The target is a DUF1572 domain-containing protein from Deinococcus.

Target sequence: MRSVKALGDGALAQLRETEIGTALSAEGNSAGVVVQHLAGNMRSRWGGLSHGYTAAEGETGTRNRDAEFEPRLANLSEVLAEWEAGWAVFFSALDHLTPADLTRPLTIRSEVHTVLEAIQRQVAHYSGHVYQLIFLVKTLRGAEWQTLSIARGESAAFNAQMQERQTPERQTQERNG

Starting minibinder sequence: MSELEKRIEIIEKALDNVIEQYEEFNKFADSISDDDDDPDLEYARRKIRKVFLELYEFIRSALDELKKELEEEKKKKS

Backbone model:
């Protein structure tokens, strides 16, 4: 799942302040709403398990799902903070769960699941929204989109090498100009 | 059915469920984008597919361990 988060990191790094509330359609969700929904889901589903398995419900207390889709994040700094906070809760739960915990019961909306079933569902759910986020931000960037196939912030040498291979005459012209 | 046999049944169902959840992801992704030539979206799909493969292998390994435990339990009874 850290590789899925990294995809979303790359997309959010290209999101502009003015676009946080921008949806591609009247029925679509903005990047801010998608992040808010993901983080809210992660806290609700995994918050009780972030320090190890308990017999408590996996989704407890009052959860307002409609509020997750009402824009509350005012700026890019808040969007990024919400993103990181949500994933931290999810990873803490996964890091503290043992193989024996996977078949133990977990209640979601009064239905009994296993811890493993909950993980499988959320892997698909979070992956889907990260894919949605990539599509949304790439569409908003258009020609200015920077590819995610190169790990952001991990490969400066790779980026330099790619530029040399793609534009050898440009590089020579720029040096002479 | 013993507790160990119940856990094995749960894990066996989880193998099928991983495949089903991966198919649901693909259906969702296809509904968002129908451009098979987009390298960034293909890169994302490849990374996500790898996560599902890792999850499948993890569950398979857990199943093998439980089956081994069951066989050891049967030996102790005989």

Every gain, loss or lack of change described here is a computational estimate, as is every structure; nothing has been measured.

What happens when the starting binder takes Q21M in helix 1 and I48N in helix 2?

Result: The variant is predicted to be severely damaging and is dropped. Originally, Q21 rests against target Q120, R121 and A124, and I48 against target L7 and S127. The variant has no reliable pose, so its contacts cannot be read. A polar asparagine may be a poor substitute for isoleucine beside a leucine, but either edit could be responsible.

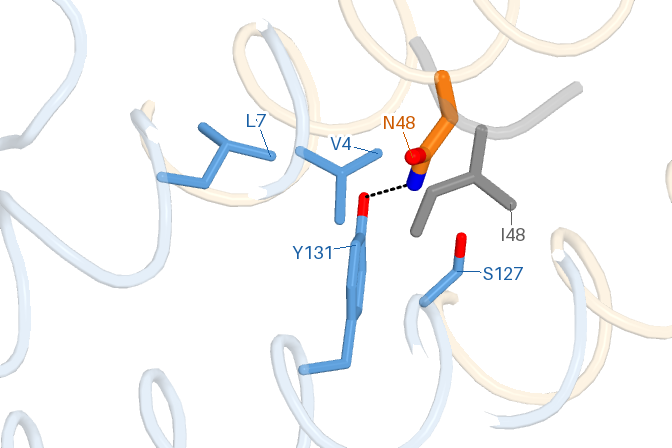
I48N near target V4, L7, S127 and Y131, with the old side chain in gray, the new one in orange and target residues in blue. Dashes in these pictures mark polar contacts in a single prediction; the description keeps to bonds found in a majority of the models.

How does F58A/A62L, a pair of edits in helix 2, fare?

Result: It is predicted to strengthen binding and becomes the parent. Binder F58 lay against target L102, a contact that alanine gives up, while L62 just grazes that leucine from a previously uninvolved position. The contacts do not explain the gain, though they suggest that the aromatic ring is dispensable.

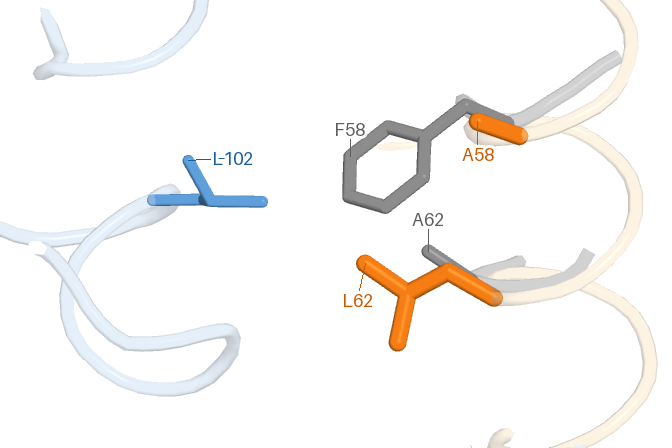
F58A and A62L beside target L102.

What does Y43L/K47E do in helix 2?

Result: The pair is predicted to be neutral, and the parent stays. Binder L43 covers target L7, L148 and S149 as tyrosine did. E47 keeps lysine's contact with target L7 and adds a hydrogen bond to target S3, while binder D40 loses one to target T147. These changes may offset each other.

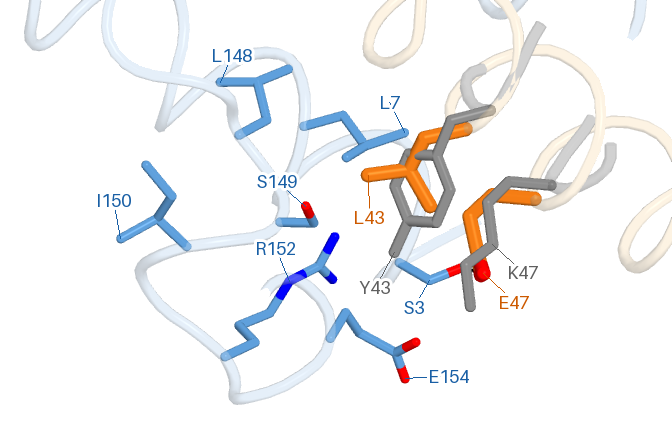
Y43L and K47E with target S3, L7, L148, S149 and I150.

What about I10A in helix 1 with S33N in the loop between the helices?

Result: This variant is predicted to weaken binding and is discarded. Binder I10 sits against target T103 and T114, whereas alanine hardly reaches T103. N33 exchanges serine's contact with target F135 for a glancing one with Y131, and binder N17 loses its hydrogen bond to target Q120. Reduced packing at position 10 is a plausible cause, though the edits are not separated.

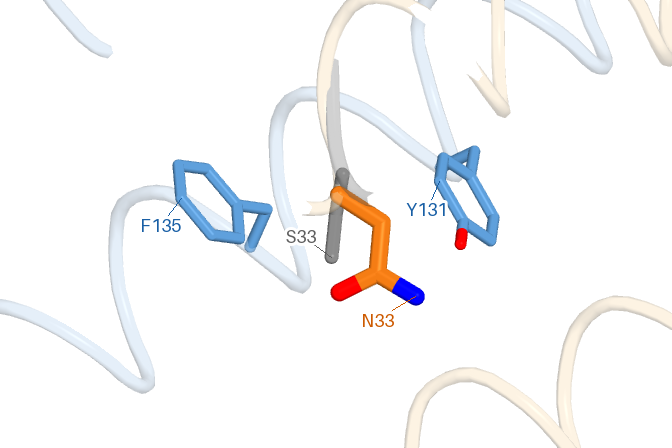
S33N near target Y131 and F135.

How does the binder respond to I32L in helix 1 and L41I in helix 2?

Result: The prediction is strongly deleterious, so neither edit is kept. Binder L32 retains isoleucine's contacts with target Y131 and Q132 but loses F135. I41 reaches only target Y131, where leucine also reached I134 and F135. Hydrogen bonds from binder N17 to target Q120 and binder R45 to target Y131 disappear too. Both edits merely move a side-chain branch, suggesting that this hydrophobic patch is sensitive to shape.

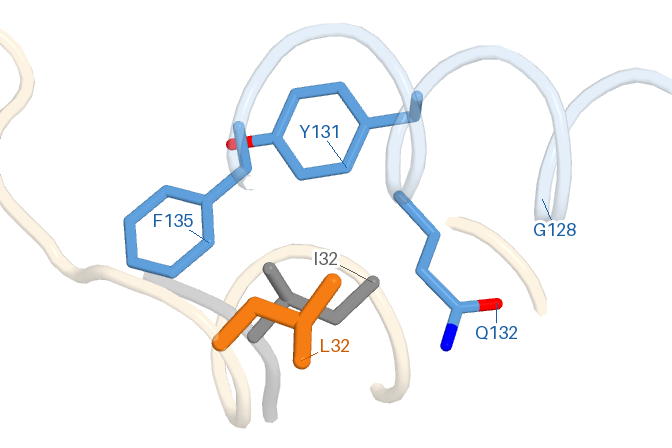
I32L with target G128, Y131, Q132 and F135.

What comes of Y43L/I59T, both in helix 2?

Result: The combination is predicted to be advantageous and is carried forward. Binder L43 keeps tyrosine's contacts with target L7 and L148, though not S149. Isoleucine at 59 leaned on target L116; threonine only brushes L116 and Q120, but brings a hydroxyl near the glutamine's amide. Elsewhere, binder I48 and V51 pick up target V4 and M1. Y43L appeared earlier in a neutral pair, which hints at a role for T59 without isolating it.

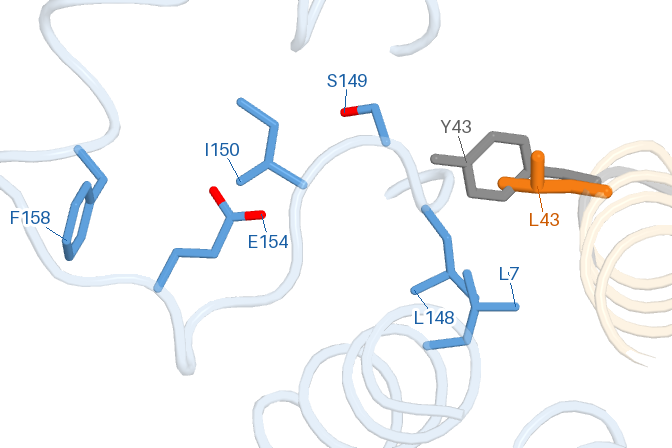
Y43L with target L7, L148, S149 and I150.

What is the effect of Q21E in helix 1 with S33Q in the loop?

Result: Both are predicted to be tolerated, and the parent is unchanged. Binder E21 lies against target Q120 and R121 like the glutamine, with no salt bridge evident despite the arginine. Q33 preserves the contact with target F135 and a backbone hydrogen bond to target Y131, which needs no particular side chain.

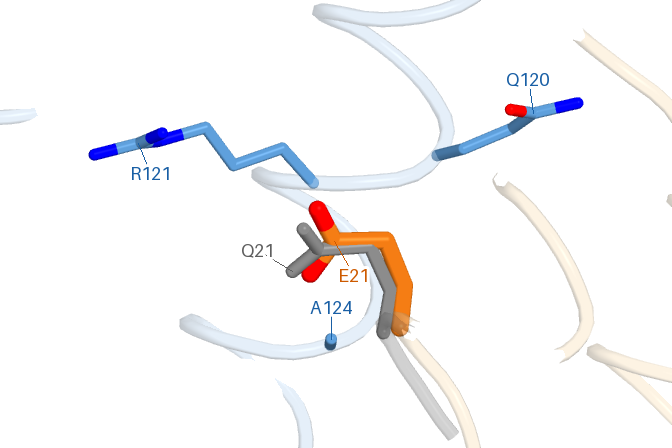
Q21E near target Q120, R121 and A124.

And I10L in helix 1 together with K47E in helix 2?

Result: This variant is predicted to be beneficial and becomes the new parent. Binder L10 covers target T103 and T114 as isoleucine did. E47 keeps the contact with target L7, reaches I150 and hydrogen-bonds to S3, whose hydroxyl suits a carboxylate. That bond may help, but it also formed in the neutral Y43L/K47E variant, so E47 cannot take sole credit.

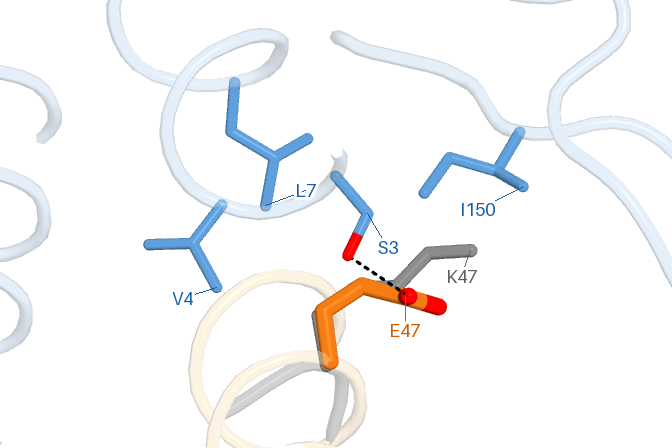
K47E with target S3, V4, L7 and I150.

Where does K13R in helix 1, paired with S33N in the loop, lead?

Result: No real change in binding is predicted, and the parent stays. Binder K13 only skims target E117, while arginine lies against it and forms a salt bridge. N33 still touches target F135 but loses the backbone hydrogen bond to Y131. An exposed salt bridge competes with water and may add little.

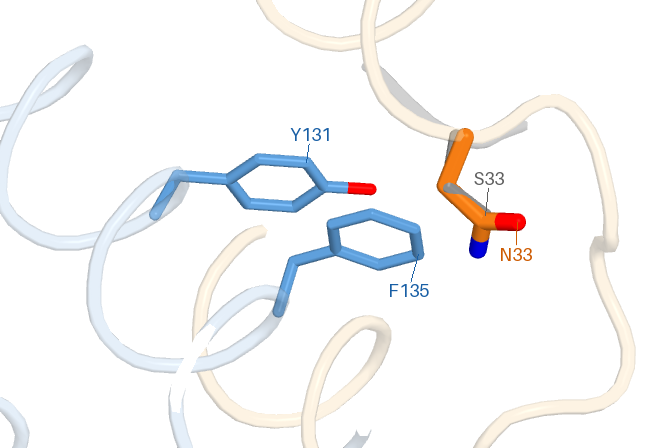
S33N beside target Y131 and F135.

What follows from E20R in helix 1 and K68A in helix 2?

Result: These edits are predicted to be neutral and are not adopted. Neither binder position makes lasting contact with the target before or after, which probably explains why even a charge reversal passes unnoticed.

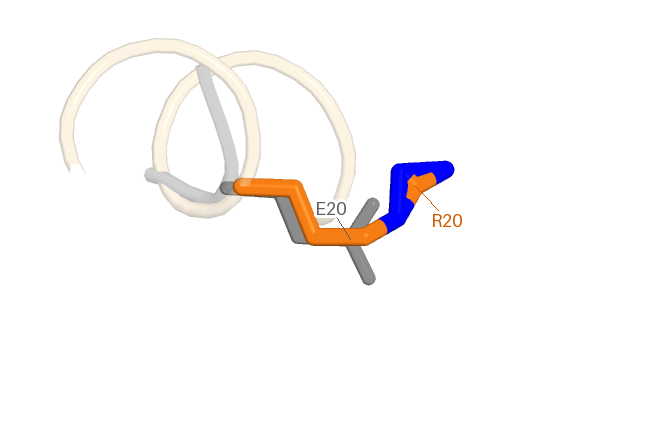
E20R, with no target residue near enough to be drawn.

How does I48V/K50E in helix 2 compare with the parent?

Result: It is predicted to be tolerated, without displacing the parent. Valine is smaller than isoleucine but still nonpolar and branched, and it keeps the contacts with target V4 and S127. Binder position 50 has no steady partner as either lysine or glutamate.

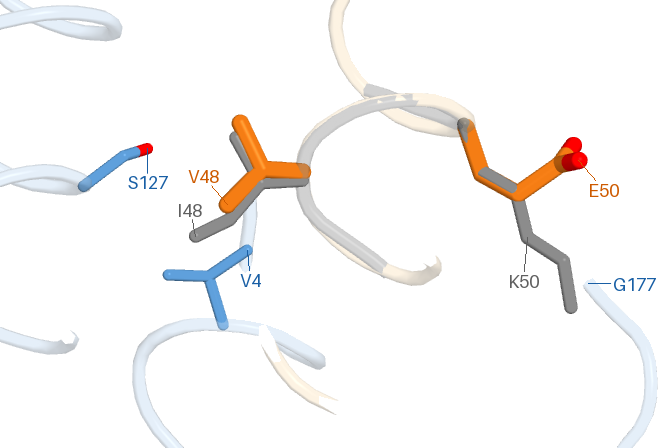
I48V and K50E, with target V4, S127 and G177.

What if I48V is instead combined with the loop edit S33N?

Result: Predicted binding is essentially unchanged, so the parent remains. Binder V48 again meets target V4 and S127, and N33 keeps serine's contacts with target Y131 and F135. With S33N now in two neutral variants, I10A looks the likelier cause of the earlier I10A/S33N loss.

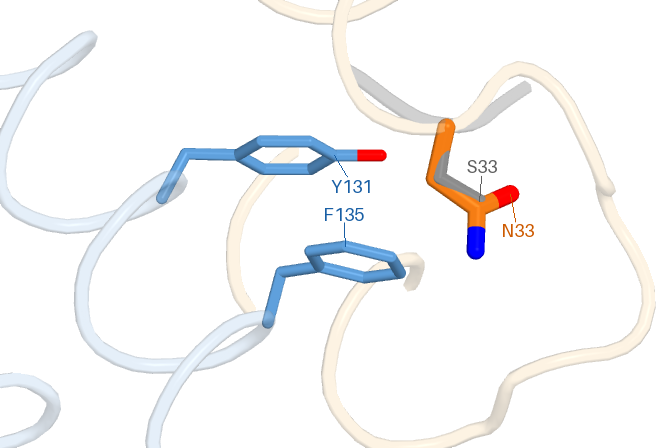
S33N near target Y131 and F135, with the old binder laid onto the new pose.

What happens with A29V in helix 1 and L41D in helix 2?

Result: The pair is predicted to be damaging and is set aside. Binder V29 touches target Y131 as alanine did. D41 gains a hydrogen bond to that tyrosine but gives up leucine's contacts with target I134 and F135. A charge probably suits this nonpolar patch poorly, although crowding by valine cannot be excluded.

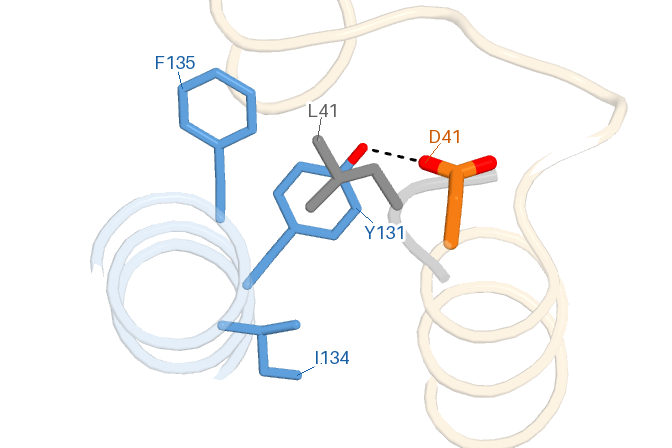
L41D with target Y131, I134 and F135.

How does K13R in helix 1 fare alongside K50E in helix 2?

Result: The predicted effect is neutral, and neither edit is kept. Binder R13 again turns lysine's faint contact with target E117 into a salt bridge, while position 50 stays out of contact. The bridge has now formed twice without an evident benefit.

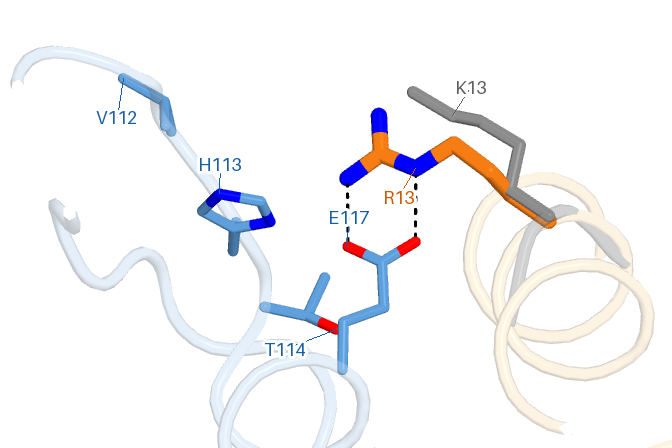
K13R near target V112, H113, T114 and E117.

What about A14G in helix 1 with I48V in helix 2?

Result: The variant is predicted to be tolerated, leaving the parent in place. Binder G14 loses alanine's contact with target L116 but retains the backbone hydrogen bond to Q120, and V48 keeps target V4 and S127. The alanine methyl group appears to contribute little.

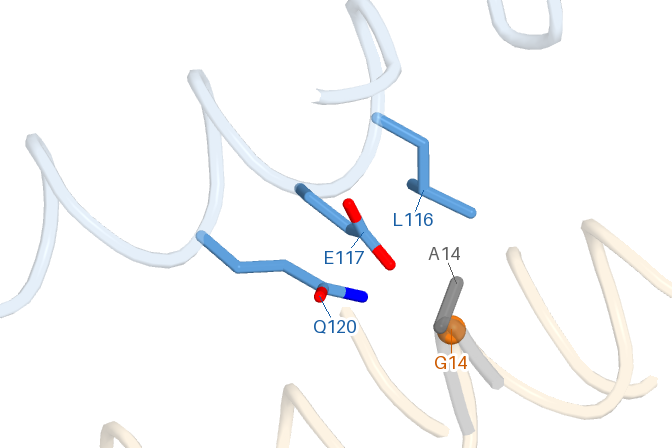
A14G with target L116, E117 and Q120.

What does D38K in the loop do together with R45A in helix 2?

Result: Binding is predicted to weaken, and the variant is dropped. Binder D38 forms a salt bridge with target K138, whereas lysine carries the same charge as that partner and makes no stable contact. A45 loses arginine's hydrogen bond and most of its packing with target Y131. Either loss could account for the decline.

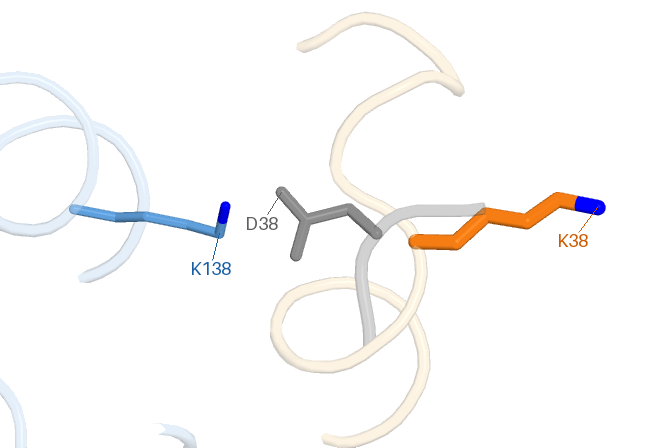
D38K and target K138.

How does the binder respond to I48Q/T59E in helix 2?

Result: These edits are predicted to be deleterious and are not kept. Binder Q48 gains a hydrogen bond to target S127 but loses isoleucine's contact with V4. E59 touches target L116 and hydrogen-bonds to Q120, as T59 does in the parent. Position 48 is therefore the likelier cause, consistent with valine being tolerated there and asparagine appearing in a severely damaging pair.

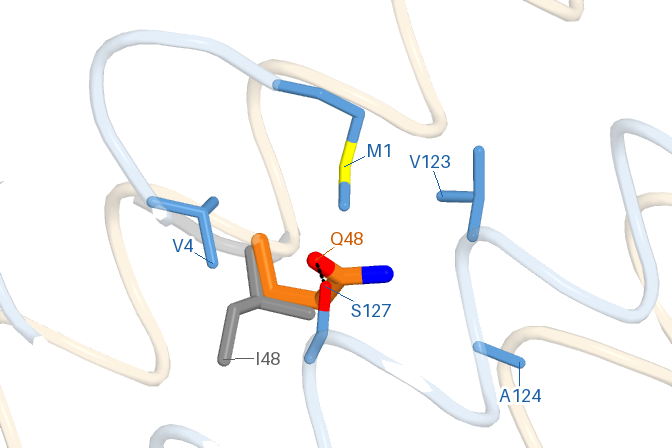
I48Q with target M1, V4, V123, A124 and S127.

The best design overall carries I10L/Y43L/K47E/F58A/I59T/A62L. It is predicted to bind far better than the start, with a confidently modelled interface.

Final sequence: MSELEKRIELIEKALDNVIEQYEEFNKFADSISDDDDDPDLELARREIRKVFLELYEATRSLLDELKKELEEEKKKKS

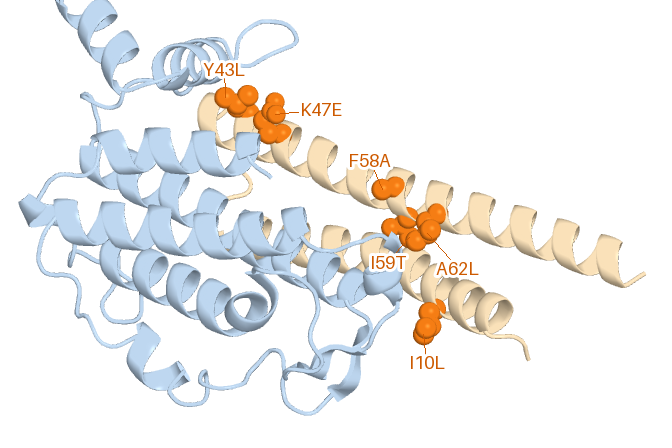
The final complex, with the target in pale blue, the binder in pale orange and side chains that differ from the start as orange spheres.

What does this target want from a binder? The predictions favor well-fitted nonpolar side chains along the target helix running from L116 to K138. Binder I32 and L41 cover the patch around target Y131 and F135, and the variant that changed their branching fared very poorly. Binder F25, F28 and F52 also line this helix, though they were never varied. Position 48 appears to need isoleucine or valine near target V4 and S127, and position 10 a substantial aliphatic side chain against target T103 and T114. Leucine suffices at 43, by target L7 and L148.

Around this packing, the predictions favor keeping acidic D38 and D40 by target K138, and R45 against target Y131. The best design also has E47 bonded to target S3 and T59 to target Q120, and a smaller residue at 58 with a larger one at 62, though none of these was tested alone. Binder positions 13, 20, 33, 50 and 68 accept the substitutions tried in neutral variants.

The predictions argue against polar side chains at binder positions 41 and 48, alanine at 10, and reversing the charge at 38 while trimming R45. Variants that traded nonpolar packing at 41 or 48 for a new hydrogen bond were predicted to bind less well.